A nanobody against an Alicyclobacillus two-component regulator, one mutant at a time

The starting design is a 118-residue nanobody that sits with CDR2 and CDR3 against helices and neighbouring loops of its target, a winged-helix two-component transcriptional regulator from Alicyclobacillus. All structures and binding effects here are computed, not measured in a laboratory.

Target: MRILLVEDDRGLSQALAELLREESFQVDVAYDGEEGLYLAETAVYDALVVDVMLPGLSGYDLVRTLRDKRVHVPVLFLTALGDVDHRVQGLNAGGDDYLPKPFATEEFLARLRALLRRNRELGTDLTLRSGSLVLDPLARRAAFGDEPLKLSDKEFDLLEYLLSHRGQILTRERIFNRVWGIHSDVMDTTVDLYVHYLRKKLQPFGYDTAIRTVRNVGYMWSDA

Starting nanobody: QVQLVETGGGLVQPGGSLKLSCAASGSTSSIKAMGWYRQAPGKQRELVATMNIFGIYRSEDSVKGRFTISRDNAKNTVYLQMNSLKPEDTAVYYCNAGLGFFKSDGYWGQGTQVTVSS

This is the structural model for those sequences.
Amino acid sequence: MRILLVEDDRGLSQALAELLREESFQVDVAYDGEEGLYLAETAVYDALVVDVMLPGLSGYDLVRTLRDKRVHVPVLFLTALGDVDHRVQGLNAGGDDYLPKPFATEEFLARLRALLRRNRELGTDLTLRSGSLVLDPLARRAAFGDEPLKLSDKEFDLLEYLLSHRGQILTRERIFNRVWGIHSDVMDTTVDLYVHYLRKKLQPFGYDTAIRTVRNVGYMWSDA
Amino acid sequence: QVQLVETGGGLVQPGGSLKLSCAASGSTSSIKAMGWYRQAPGKQRELVATMNIFGIYRSEDSVKGRFTISRDNAKNTVYLQMNSLKPEDTAVYYCNAGLGFFKSDGYWGQGTQVTVSS
Repeated sequence: MRILLVEDDRGLSQALAELLREESFQVDVAYDGEEGLYLAETAVYDALVVDVMLPGLSGYDLVRTLRDKRVHVPVLFLTALGDVDHRVQGLNAGGDDYLPKPFATEEFLARLRALLRRNRELGTDLTLRSGSLVLDPLARRAAFGDEPLKLSDKEFDLLEYLLSHRGQILTRERIFNRVWGIHSDVMDTTVDLYVHYLRKKLQPFGYDTAIRTVRNVGYMWSDA
Repeated sequence: QVQLVETGGGLVQPGGSLKLSCAASGSTSSIKAMGWYRQAPGKQRELVATMNIFGIYRSEDSVKGRFTISRDNAKNTVYLQMNSLKPEDTAVYYCNAGLGFFKSDGYWGQGTQVTVSS
């Protein structure tokens, strides 16, 4: 799962990114509202963590702009203690959450995971399923029944992204930005190569055909 | 180097309260977290509560709702308000100043005894 963290304090940003990475999240960081908006518009994030107090474009204005552009990624706002902002309540009727400082790490993670479950329309966990294939994003495990599927980190991230967007055509650019990150400079051959690796590992289970090639565009997961 | 001075330990009856204090001095700019660990006789040292410079904190399940960690960053001081004390809270309480935001990878105080006994 990939999170965008928008926080201008470099120390706090490092602390939160470290915490999220220890919990098996991939994290991209933006240090102001304009950079945060640019990255969030790529639509490769499962959730945003946004400090309200940002230089330039505020955290509230960042999210308002995203909603005006029909980007509906869930947001966990970090706010000052005792600050109840009615604009936040008006921006998202039940889709976003907020967390005043100071906060417990377990409360931060619990609220973030709740947003992620809601965004993926999942019940009590974040598990992804297609036929007999089961993928657990937090444990970073995939299996066919009791048979584990041994994947590299990039193969796992690719499979998760395809499954979480089943039935949607994902461009090579979006897949690359999601799996390798926005700042990487090699796109087309890397995506195709890892789809090939993933298909080879799915082939013994008959699931290699679930990854559909969309000519000159990208790939799509079709349930078998 | 960093020196840590704990105060506020003592003898208290069950249900009582104590407030521990730990002040850091010396080269404190490298400190990213401060907190409290405890060690009962014959036991391993265990986390009680820790808070980093941004107010993000952790606490052990057995003390949640009873102990509250707080910091005064200007004074480089961490506090532990201990309420509803139980005999099983009896231990030496050590202050830690961490060099990581969520780690105990730095300096330790000499400890202060907390004894909960009727």

Numbering is sequential along each chain, not an antibody scheme. In CDR2, Gly55 and Tyr57 make backbone hydrogen bonds to the target, while Phe54, Ile56 and Arg58 contribute side chains. CDR3 rests Phe101 and Phe102 on a target helix, and framework Lys64 forms a salt bridge with target Glu106. Substitutions are always in the binder, and each mutant is built on and compared with the reference, meaning the best design so far.

The first mutant is Tyr57Val. The tyrosine packs on target Phe103 and Ala104, and its backbone hydrogen-bonds to Phe103 and Thr105. Once this substitution is made, the binder is predicted to grip far more loosely. No reliable pose emerges. Valine could offer the same backbone bonds, so the likely problem is losing the broad ring.

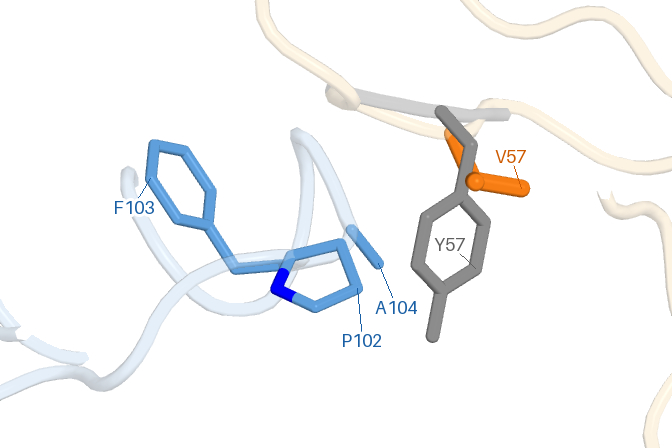
Tyr57Val, overlaid on the earlier pose, beside target Pro102, Phe103 and Ala104, with the old side chain gray, the new one orange and the target blue. In every panel, a dashed line is a polar contact in that particular model; a bond that most other predictions lack is treated as absent in the text.

Phe102Ile changes a CDR3 ring that touches target Ala15, Leu19 and Thr105. Modelling suggests that the binder loses affinity. Its placement is uncertain, but a shorter, branched side chain may be unable to span those residues, however hydrophobic it is.

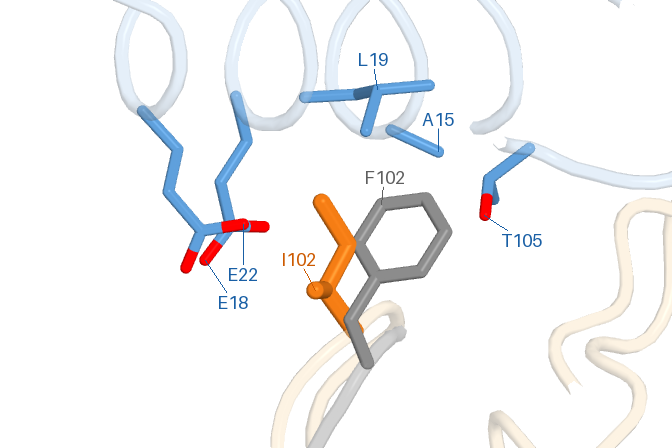
Phe102Ile beside target Ala15, Glu18, Leu19, Glu22 and Thr105.

Gly55Tyr adds a side chain where the only contact is a backbone hydrogen bond to target Phe103. Binding would probably be improved, and this mutant becomes the reference. Tyr55 keeps the bond and packs on target Pro102, so the gain plausibly comes from covering nonpolar surface that glycine leaves bare.

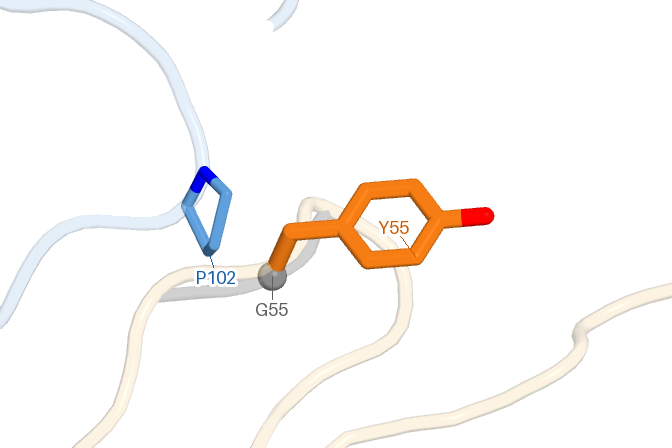
Gly55Tyr beside target Pro102.

Phe101Gln replaces a ring lying on target Gly11, Gln14 and Ala15. The mutant is expected to roughly equal the reference and is not kept. Gln101 packs on Ala15 and hydrogen-bonds to its backbone and to target Glu18. Binder Arg58 gains a salt bridge with target Glu22, while binder Phe102 loses Ala15 and Leu19. The polar gains may simply offset the lost packing.

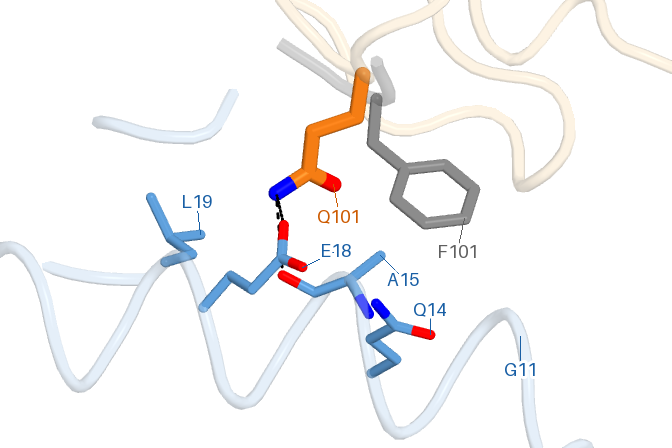
Phe101Gln beside target Gly11, Gln14, Ala15, Glu18 and Leu19.

Next is Tyr57Met, at a tyrosine that now packs on target Pro102, Phe103 and Ala104. The target is predicted to find this a far looser partner, and no dependable pose is found. Methionine has more reach than valine, so the missing property seems to be a flat, rigid face.

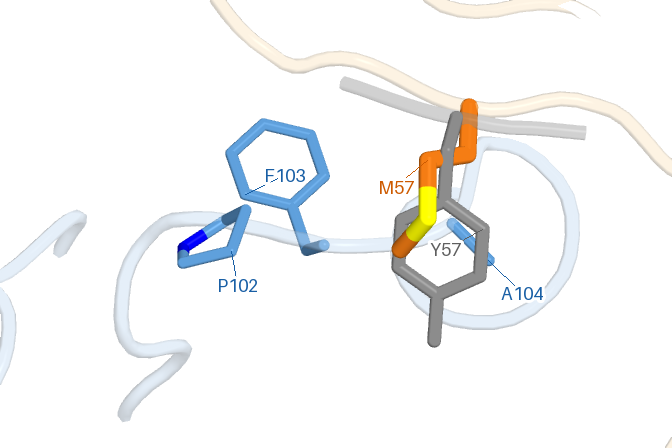
Tyr57Met beside target Pro102, Phe103 and Ala104.

Phe54Ile alters the ring against target Asp9, Gly11, Leu12 and Ala15. This one is probably far looser than the reference, and it cannot be placed with confidence. A glycine and an alanine leave a shallow patch on a helix, which likely suits a ring better than a branched side chain.

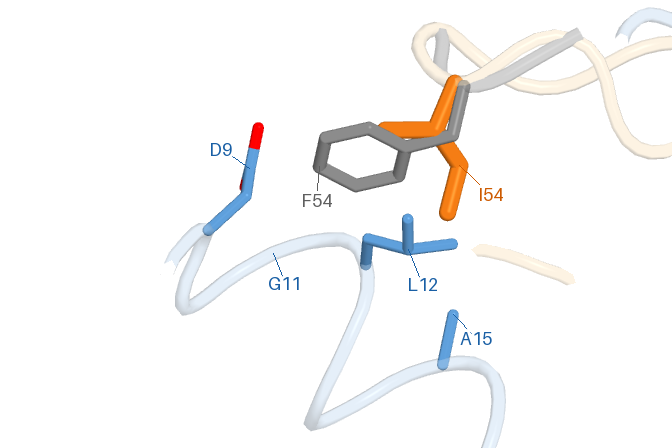
Phe54Ile beside target Asp9, Gly11, Leu12 and Ala15.

Tyr57Phe and Phe102Met come together, changing the ring on target Pro102 to Ala104 and the ring on target Ala15, Leu19 and Thr105. With both made, the binder is predicted to hold more loosely. Phe57 keeps all the tyrosine's contacts, but Met102 only grazes Thr105, and binder Ile56 loses its contact with that threonine. This points toward the methionine, although a double mutant cannot settle it.

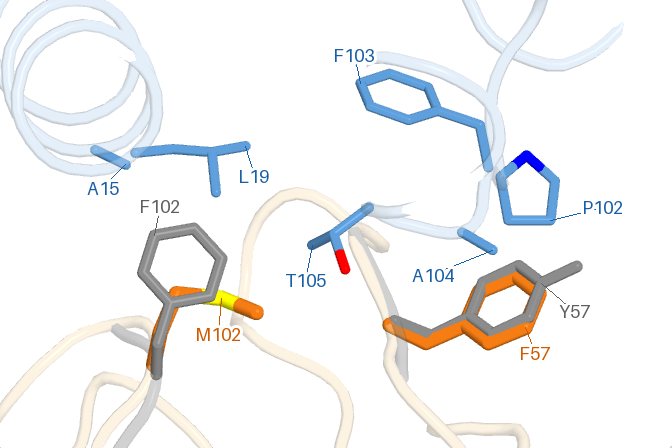
Tyr57Phe and Phe102Met beside target Ala15, Leu19, Pro102, Phe103, Ala104 and Thr105.

Ile56Thr changes a residue packed against target Leu16, Phe103 and Thr105. Modelling suggests a large loss of affinity, with no trustworthy pose. Threonine keeps the branching but is smaller and carries a hydroxyl, probably a poor match for this largely nonpolar spot.

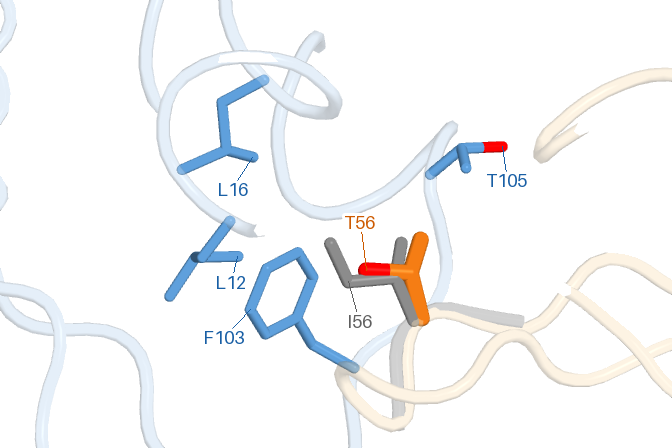
Ile56Thr, overlaid on the earlier pose, beside target Leu12, Leu16, Phe103 and Thr105.

Phe101Trp returns to the ring on target Gly11, Gln14 and Ala15. Binding would probably be strengthened, and this becomes the reference. Trp101 touches the same residues, binder Arg58 gains the salt bridge with target Glu22, and binder Ile56 loses target Thr105. That bridge also appears with glutamine without a net gain, so the larger ring's coverage of the helix may matter more.

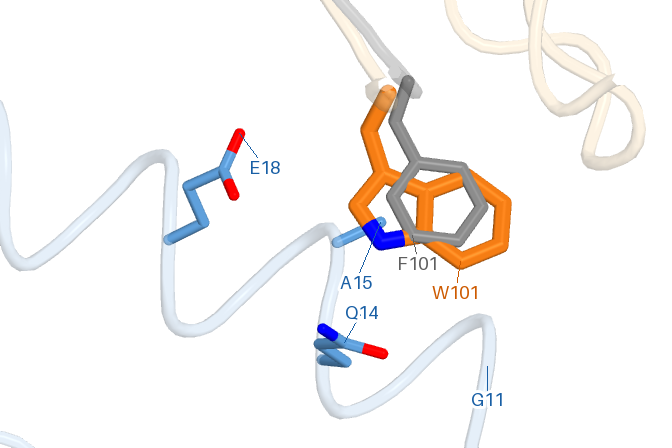
Phe101Trp beside target Gly11, Gln14, Ala15 and Glu18.

Tyr55Leu replaces the ring resting on target Pro102. The mutant is expected to bind about as well as the reference, and tyrosine stays. Leucine keeps the proline contact and the backbone bond to target Phe103, suggesting that nonpolar bulk is enough here.

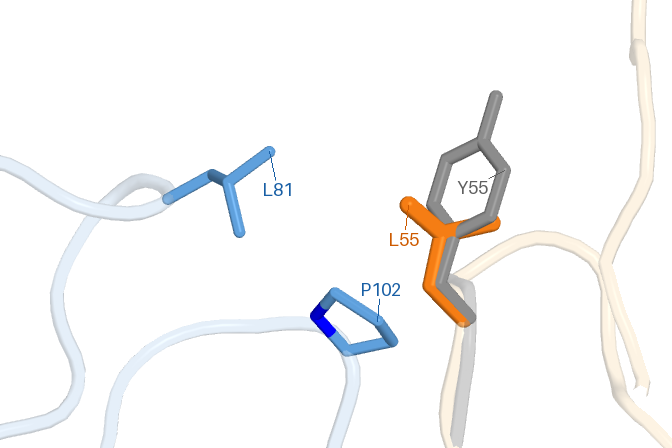
Tyr55Leu beside target Leu81 and Pro102.

Trp101Ser puts a small polar residue in place of the indole on target Gly11, Gln14 and Ala15. The target is predicted to find it a looser partner. Ser101 just brushes Ala15, and binder Phe102 loses that alanine, though binder Ile56 regains target Thr105. Serine seems too short either to cover the helix or to make glutamine's compensating hydrogen bonds.

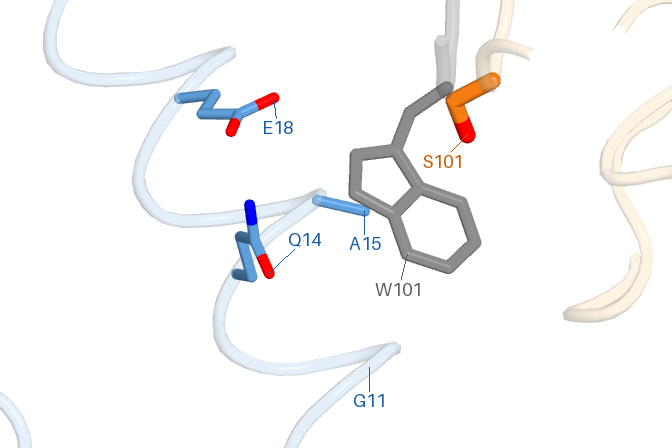
Trp101Ser beside target Gly11, Gln14, Ala15 and Glu18.

Tyr57Phe alone removes the hydroxyl from the ring on target Pro102, Phe103 and Ala104. It is probably indistinguishable from the reference and is not kept. The packing and both backbone bonds survive, so the hydroxyl looks dispensable. That adds to the suspicion that Phe102Met weakens the earlier double mutant.

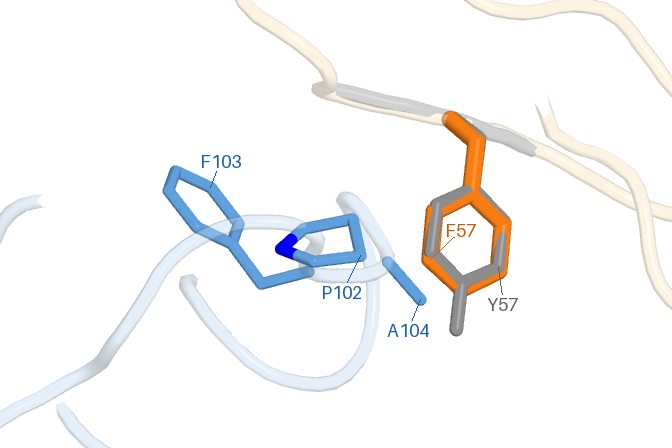
Tyr57Phe beside target Pro102, Phe103 and Ala104.

Phe54Tyr is paired with Leu99Glu. Phe54 now packs on target Asp9, Gly11 and Leu12, while Leu99 in CDR3 has no lasting target contact. Once both are made, the binder is predicted to grip more tightly, and both enter the reference. Tyr54 retains the packing and adds hydrogen bonds to Asp9 and the backbone of Leu12, whereas Glu99 still makes no stable contact. The new bonds are a plausible explanation, but neither substitution is tested alone.

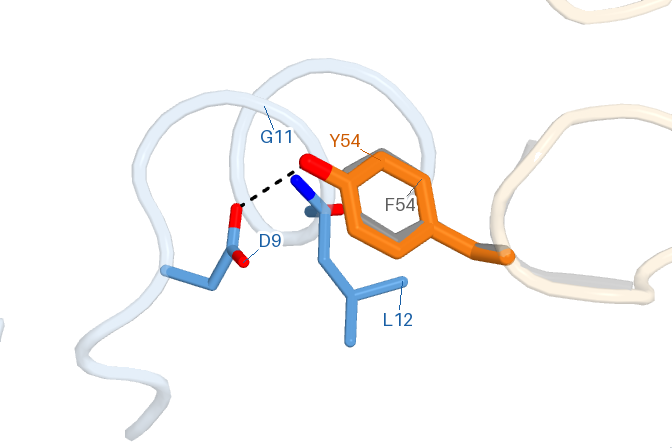
Phe54Tyr beside target Asp9, Gly11 and Leu12.

Tyr57Phe is then made on this background, where the tyrosine still lies on target Pro102, Phe103 and Ala104. Modelling suggests that the binder retains its affinity, and the reference is unchanged. The contacts are again preserved, consistent with the ring doing the work.

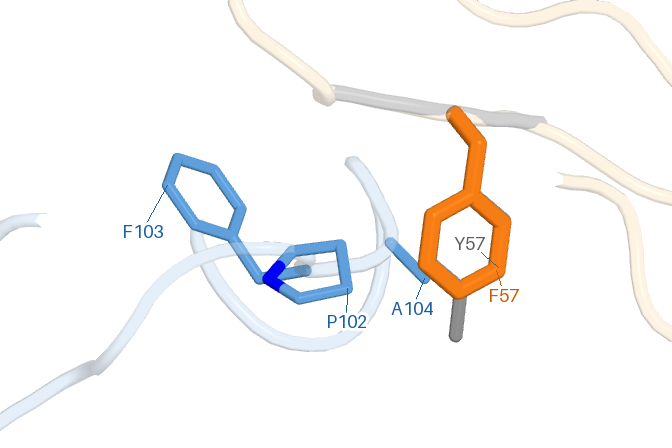
Tyr57Phe in the Tyr54 and Glu99 background, beside target Pro102, Phe103 and Ala104.

The best design overall carries Phe54Tyr, Gly55Tyr, Leu99Glu and Phe101Trp. It is predicted to bind far better than the start, with moderate confidence in the modelled interface.

Final nanobody: QVQLVETGGGLVQPGGSLKLSCAASGSTSSIKAMGWYRQAPGKQRELVATMNIYYIYRSEDSVKGRFTISRDNAKNTVYLQMNSLKPEDTAVYYCNAGEGWFKSDGYWGQGTQVTVSS

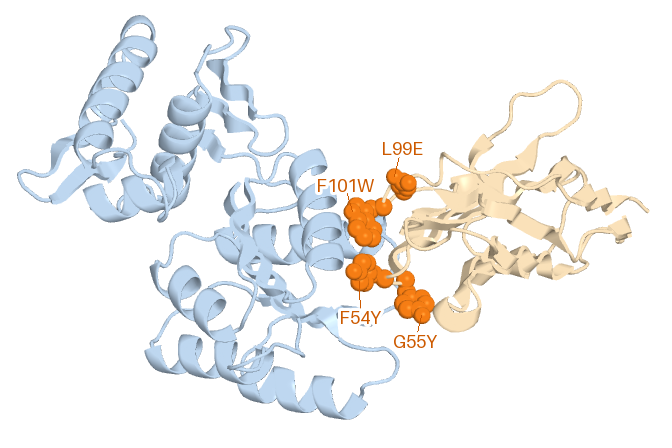
The whole final complex, with the target pale blue, the binder pale orange and the side chains that differ from the start as orange spheres.

The predictions favor a CDR2 that hydrogen-bonds through its backbone to target Phe103 and Thr105, supported by well-fitting side chains. Binder position 57 wants a ring, either tyrosine or phenylalanine. Position 56 favors isoleucine against target Leu16 and Phe103, and position 55 takes tyrosine or leucine over target Pro102. Position 54 wants a ring near target Gly11 and Leu12, with tyrosine, tested only alongside Glu99, also bonding to Asp9. In CDR3, they favor tryptophan at 101 over target Gly11 and Ala15, and phenylalanine at 102 across Ala15, Leu19 and Thr105.

Binder Arg58 and Lys64 pair with target Glu22 and Glu106, and binder Asp61 sits near the like-charged Glu106, but none of these positions is tested. The predictions argue against trading the rings at 54, 57 or 102 for aliphatic side chains, and against small polar residues at 56 or 101.